# Mutating a minibinder against a core-binding domain protein

The binder covered a surface of helices and loops on a core-binding (CB) domain-containing protein from Pseudomonadota. This surface ran from an exposed tyrosine, across a nonpolar patch, to an acidic loop. All structures and binding outcomes here came from prediction, and none was measured.

Target sequence: MTLQHITQMFLQHCRYGKKLSEKTLAAYTIDLNDFLACLGSERALITCDRDAIRQFLTYLQDVKQLKASSIKRRVACVKAMFRWLEVEELADNPFHKMSIAIKTPHLLPKSLCAGSAET

Starting binder, 68 residues: NKELIELLKKMQKAAVKEFEELRKEYGKEAKENGGDVEEVIYYVDQAEIKVLRVFRRAIRKAKEELAQ

Modelled complex:
Amino acid sequence: MTLQHITQMFLQHCRYGKKLSEKTLAAYTIDLNDFLACLGSERALITCDRDAIRQFLTYLQDVKQLKASSIKRRVACVKAMFRWLEVEELADNPFHKMSIAIKTPHLLPKSLCAGSAET
Amino acid sequence: NKELIELLKKMQKAAVKEFEELRKEYGKEAKENGGDVEEVIYYVDQAEIKVLRVFRRAIRKAKEELAQ
């Protein structure tokens, strides 16, 4: 079962099970696309452990250079997916007992980073 | 034991592939009949979840017995 497969199942669950708005579904689609871009859409779900989540955080901070609020939204979406997977008994939840320090010194305001790329 | 775990994983992977084909077939039928393609896919997803849960429980149990 690949990450691409499971993210599509989660989006359908959000649409029909949770009945989330189209606006929320569009936001989740962006967040999950970043997750797939980082880890690979063909990646096996069983390999998504704590190290995979740390890789995703590093990707959002260092590669995408997102501001803290944008990182928190993407993480919240992926956490919601893994909570759902845990409830359905489809995966262990890699966020359990995981320390996430999104506010650490490795995170810069997006506007400051964007200023350097003004050319 | 170890061979059983690998067989269960292969069967689970095969089941995922069958549900992928089922979504294609039912989605095509819904589209041809003017039905709601996404809703049909959601019901196939619900069936797949139940089947995958069975495999995951069996794999977990087999791993626990191997570790004893």

The binder's second helix lay along the site, with Tyr42 against target Gln12, His13 and Tyr16, Ile49 over the nonpolar patch, and a row of arginines facing the acidic loop.

## Isoleucine 41 to valine

The first mutant shortened binder Ile41, a second-helix residue that only grazed target Gln12. With valine engineered in, the target was predicted to find the binder an essentially unchanged partner. Val41 grazed the same residue, suggesting that the missing methyl group had contributed little. Isoleucine was retained.

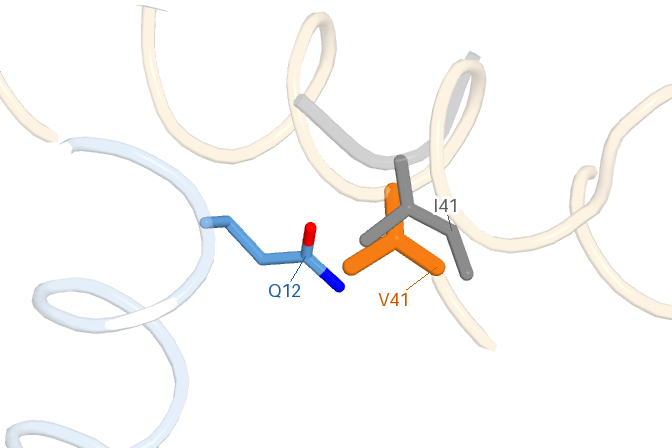
Isoleucine 41 to valine beside target Gln12, with the old side chain gray, the new one orange and target residues blue. Each close-up shows one of several predicted models, with close polar atoms joined by dashes; the description keeps to bonds found in a majority of the models.

## Glutamate 38 to glutamine

Binder Glu38, early in the second helix, formed a salt bridge with target Arg15 and rested against Tyr16. Relative to the starting design, glutamine made the predicted interaction stronger.

Gln38 gave up the salt bridge but stayed against target Tyr16 and formed hydrogen bonds with Gln12, including through the backbone. The neutral amide can both donate and accept hydrogen bonds, which may have suited this spot better than a charge. The mutation was carried forward.

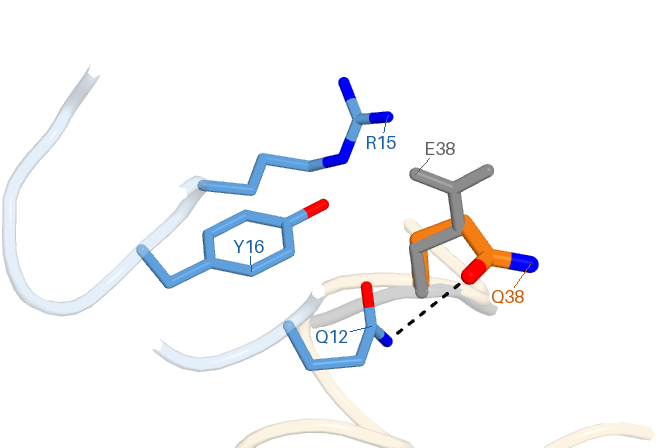
Glutamate 38 to glutamine, with target Gln12, Arg15 and Tyr16.

## Arginine 23 to asparagine and glutamate 48 to serine

Both binder residues faced target His5: Arg23 brushed it from the first helix, and Glu48 hydrogen-bonded to it from the second. This mutant showed a large loss in predicted affinity and was dropped.

It could not be placed reliably on the target. Serine was probably too short to keep the hydrogen bond, although the effects of the two mutations could not be separated.

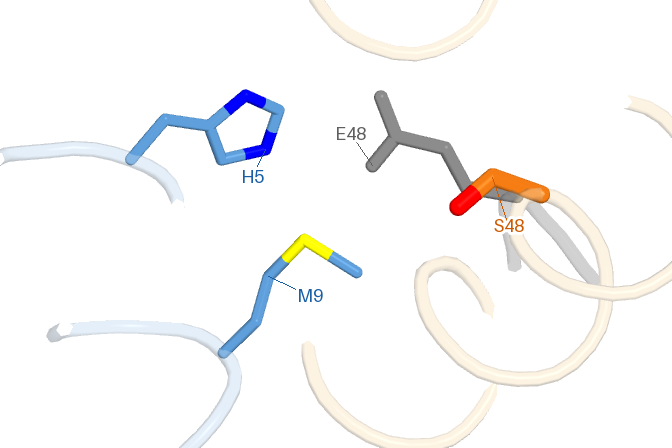
Glutamate 48 to serine, with target His5 and Met9.

## Glutamate 39 to methionine and arginine 53 to tyrosine

Binder Glu39 lay against target Tyr16 and made a backbone hydrogen bond to it. Farther along the second helix, Arg53 formed a salt bridge with target Glu88, hydrogen-bonded to its backbone and touched Glu89. With both mutations, the target was expected to find the binder a far looser partner.

No dependable binding geometry emerged. Losing the positive charge beside target Glu88 was a plausible cause, though neither mutation was tested alone. Both were discarded.

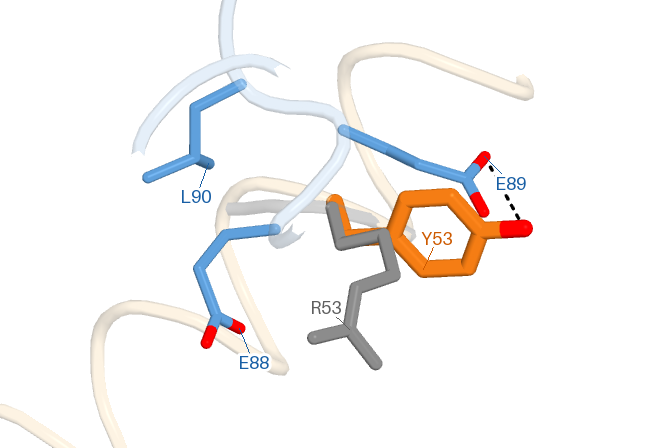
Arginine 53 to tyrosine, with target Glu88, Glu89 and Leu90.

## Leucine 52 to lysine and arginine 53 to lysine

Binder Leu52 touched target Met1, while its neighbor Arg53 engaged target Glu88 and Glu89. Compared with the best design so far, the two lysines made the modelled interaction much weaker.

The bound arrangement was uncertain. Lys52 may have brought a charge into nonpolar surroundings, while Lys53 lacked arginine's broad hydrogen-bonding group. Either could have mattered, and neither was kept.

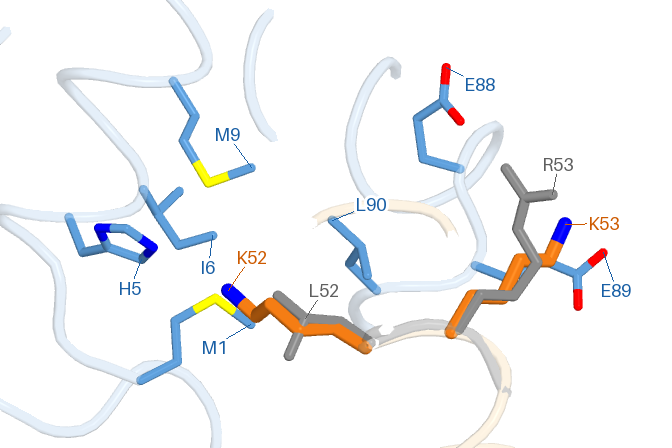
Leucine 52 to lysine and arginine 53 to lysine, laid onto the earlier design's pose near target Met1, Met9, Glu88 and Leu90.

## Aspartate 45 to methionine

Binder Asp45 sat against target Met9, midway along the second helix. The methionine mutant showed a large loss in computed affinity and was set aside.

Its position on the target was unresolved. One methionine against another seemed chemically reasonable, and the contacts did not explain the result.

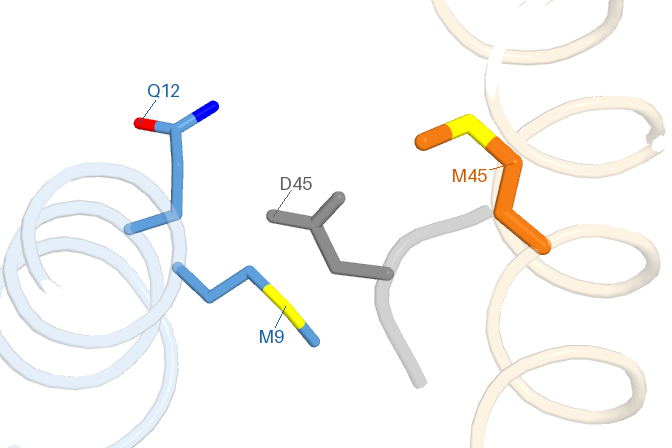
Aspartate 45 to methionine, laid onto the earlier design's pose beside target Met9 and Gln12.

## Glutamate 39 to leucine

Binder Glu39 met target Tyr16 through packing and a backbone hydrogen bond. With leucine in its place, the target was predicted to hold the binder about as tightly as before.

Leu39 preserved both interactions, although binder Gln38 lost its backbone hydrogen bond to target Gln12. The charge at position 39 therefore appeared dispensable. Glutamate stayed.

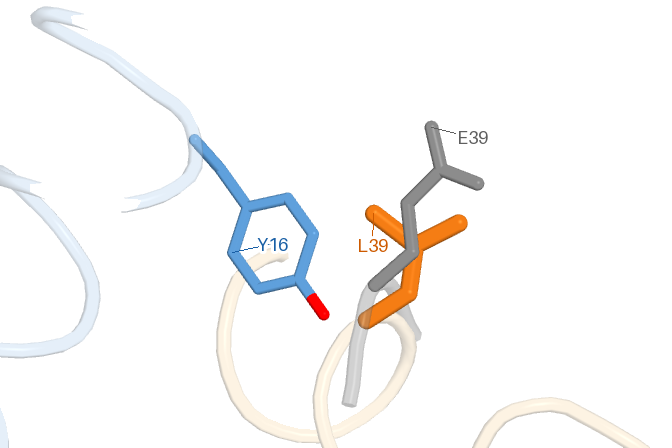
Glutamate 39 to leucine, with target Tyr16.

## Arginine 23 to isoleucine and arginine 53 to lysine

Binder Arg23 made only glancing contact with target His5, whereas Arg53 was bonded to target Glu88. Relative to the best design so far, this pair made the predicted interaction far weaker and was not adopted.

No trustworthy complex was obtained. The recurrence of Lys53 in another large loss suggested that charge alone could not replace arginine there, but Ile23 might also have contributed.

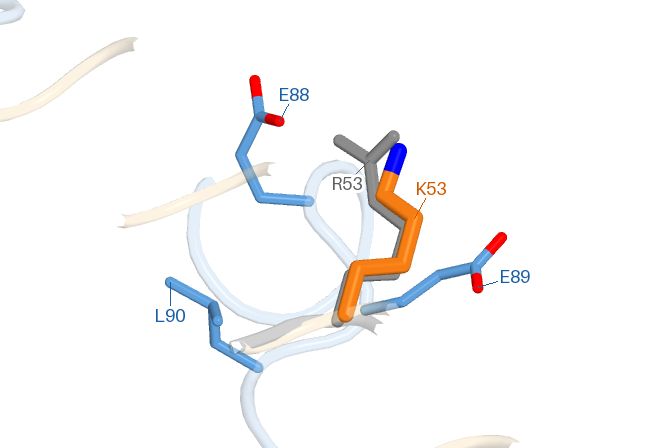
Arginine 53 to lysine, with target Glu88, Glu89 and Leu90.

## Arginine 56 to asparagine

Binder Arg56 stretched from the second helix across target Glu89, Leu90 and Ala91, hydrogen-bonding to the Glu89 backbone and forming a salt bridge with Asp92. The asparagine mutant showed essentially no change in predicted affinity.

Asn56 kept only the hydrogen bond. Elsewhere, binder Leu52 gained contact with target Leu90, and binder Gln38 lost its backbone bond to target Gln12. The salt bridge seemed unnecessary, or the new packing made up for it. The mutation was not kept.

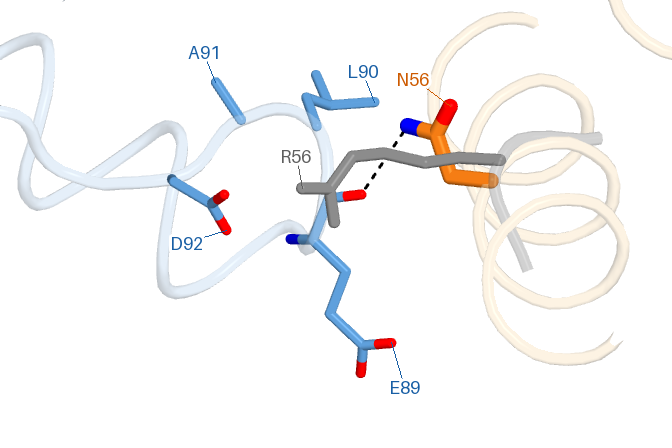
Arginine 56 to asparagine, with target Glu89, Leu90, Ala91 and Asp92.

## Arginine 53 to proline

This mutant replaced only binder Arg53, the salt-bridge and hydrogen-bond partner of target Glu88. With proline built in, the target was predicted to find the binder a looser partner.

Pro53 touched target Glu89 and Leu90 but made no bonds to Glu88, and binder Ile49 lost contact with target Leu90. The missing interactions probably mattered, and proline may also have strained the helix. Arginine remained.

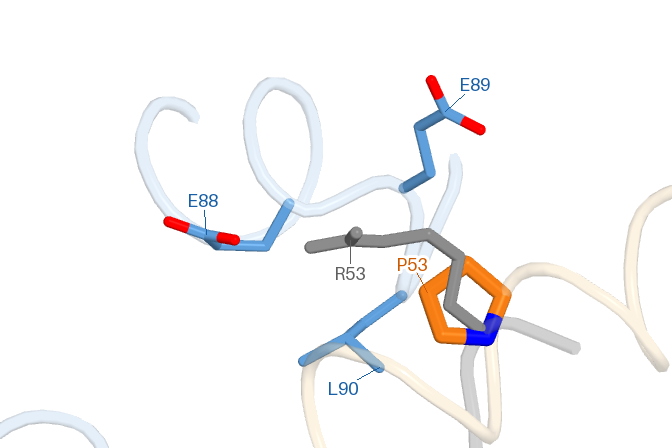
Arginine 53 to proline, with target Glu88, Glu89 and Leu90.

## Arginine 56 to tyrosine

Binder Arg56 still lay along the target loop, bonded to Asp92 and the Glu89 backbone. Against the best design so far, tyrosine made the computed interaction stronger.

Tyr56 covered target Glu89, Leu90 and Ala91 and hydrogen-bonded to Asp92, while binder Val16 gained contact with target His5. A rigid ring with a polar tip may have fitted the loop better than flexible arginine or short asparagine. The mutation was carried forward.

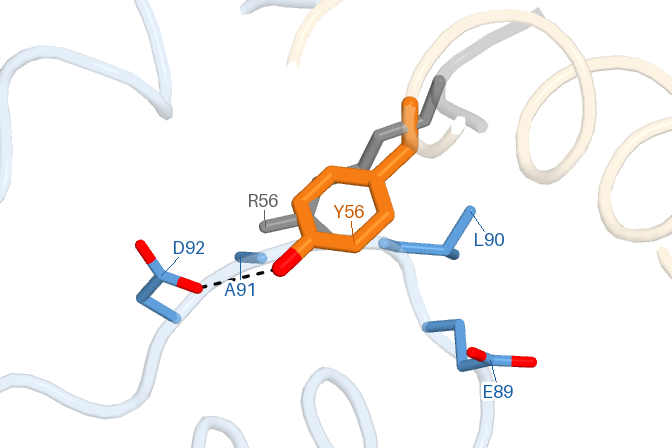
Arginine 56 to tyrosine, with target Glu89, Leu90, Ala91 and Asp92.

## Lysine 63 to glycine

Binder Lys63, late in the second helix, just reached target Ile46. The glycine mutant showed no appreciable change in modelled affinity.

Gly63 had no persistent target contact, so the position appeared peripheral. Lysine was retained.

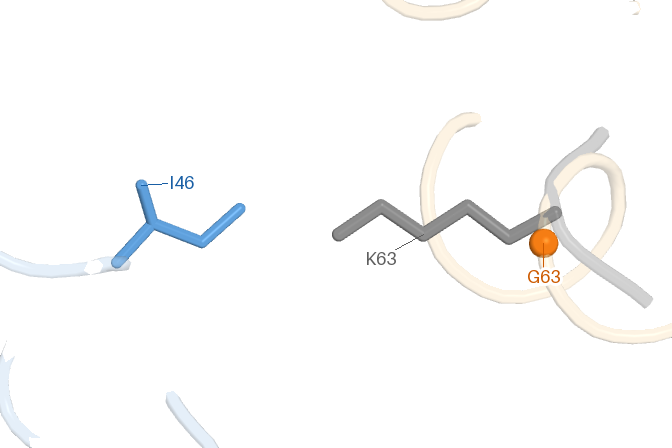
Lysine 63 to glycine, with target Ile46.

## Methionine 11 to glutamine and arginine 23 to lysine

In the binder's first helix, Met11 made no lasting contact with the target, and Arg23 skimmed target His5. With both mutations, the target was predicted to find the binder a tighter partner.

Gln11 remained out of steady contact and Lys23 still only skimmed target His5, so the contacts did not explain the gain. Neither mutation could be credited alone, and both were carried forward.

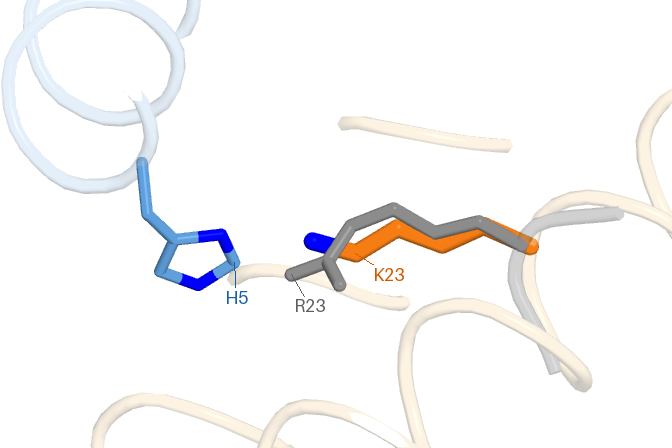
Arginine 23 to lysine, with target His5.

## Glutamate 39 to tryptophan and isoleucine 49 to glutamate

Binder Glu39 rested on target Tyr16, and binder Ile49 nestled among target Met9, Trp84, Glu88 and Leu90. Relative to the best design so far, these mutations made the predicted interaction much weaker.

Trp39 kept the interactions with target Tyr16. Glu49, however, lost the packing and placed a negative charge near target Glu88. That made position 49 the likelier cause, although it was not tested alone. The mutant was discarded.

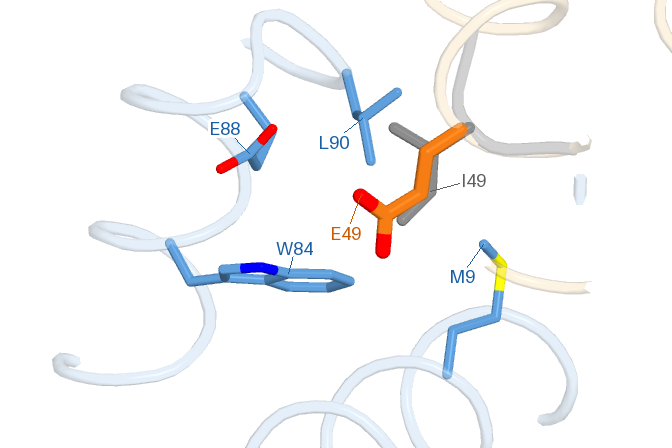
Isoleucine 49 to glutamate, with target Met9, Trp84, Glu88 and Leu90.

## Lysine 9 to arginine and lysine 13 to glutamate

On the binder's first helix, Lys9 lightly touched target Ile46, and Lys13 had no regular partner on the target. This mutant showed a gain in predicted affinity.

Arg9 settled against target Ile46, and Glu13 hydrogen-bonded to the backbone of target Met1. Arginine offers a broader packing surface than lysine, and glutamate can accept a backbone hydrogen bond, so together they may have secured the first helix. Both were kept, with their separate contributions unknown.

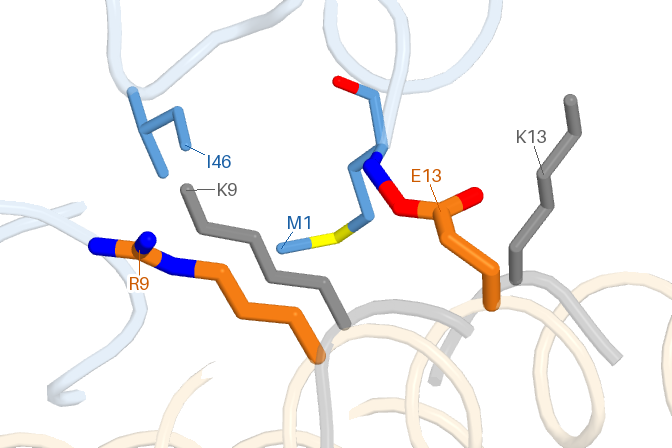
Lysine 9 to arginine and lysine 13 to glutamate, with target Met1 and Ile46.

## Aspartate 45 to methionine and arginine 60 to lysine

Binder Asp45 touched target Met9. Binder Arg60, late in the second helix, had originally paired with target Asp92 but no longer held a stable contact. With these mutations, the target was expected to find the binder much the same partner.

Met45 lay against target Met9, Gln12 and His13, binder Glu20 gained contact with target His5, and Lys60 stayed unengaged. Methionine 45 had earlier caused a large predicted loss, so its effect apparently depended on the rest of the sequence. The pair was not adopted.

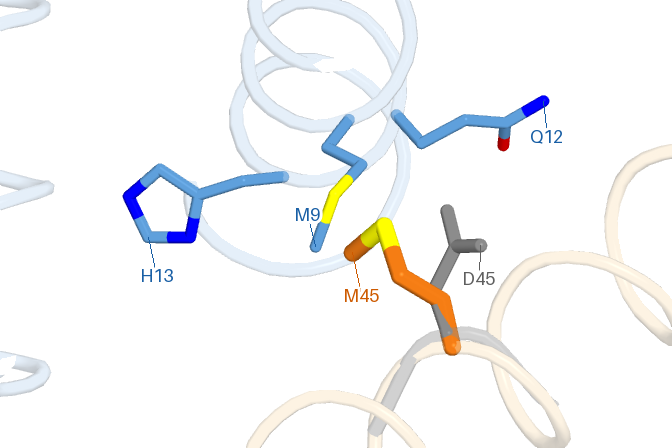
Aspartate 45 to methionine, with target Met9, Gln12 and His13.

## The resulting design

The best design overall carried Arg9, Gln11, Glu13, Lys23, Gln38 and Tyr56. It was predicted to bind far better than the starting design, and its interface was modelled with confidence.

Final sequence: NKELIELLRKQQEAAVKEFEELKKEYGKEAKENGGDVQEVIYYVDQAEIKVLRVFYRAIRKAKEELAQ

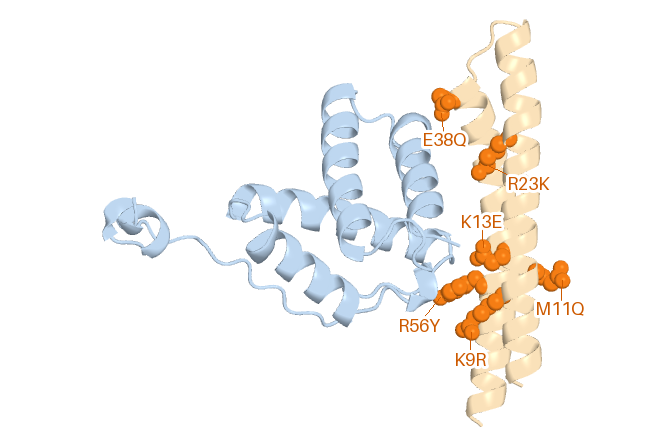
The whole final complex, with the target pale blue, the binder pale orange and the side chains that differ from the start as orange spheres.

## What the predictions favored for this target

The predictions favored a helix with a nonpolar center: binder Ile49 against target Met9, Trp84 and Leu90, and binder Leu52 against target Met1. Toward the acidic loop, they favored arginine at binder position 53 to engage target Glu88, and tyrosine at 56 to cover the loop and reach target Asp92. At the other end, a neutral amide at binder position 38 suited target Gln12 and Tyr16, while Arg9 and Glu13 together extended the first helix's contacts.

Binder Tyr42, against target Tyr16 and its neighbors, and binder Arg57, paired with target Glu89, also formed part of the interface but were never varied. The binder tolerated leucine at 39, valine at 41 and glycine at 63.

The predictions argued against replacing binder Arg53, and methionine at 45 was neutral at best. On the less certain evidence of paired mutations, they also disfavored placing a charge at binder position 49 or 52, or shortening Glu48, the hydrogen-bond partner of target His5.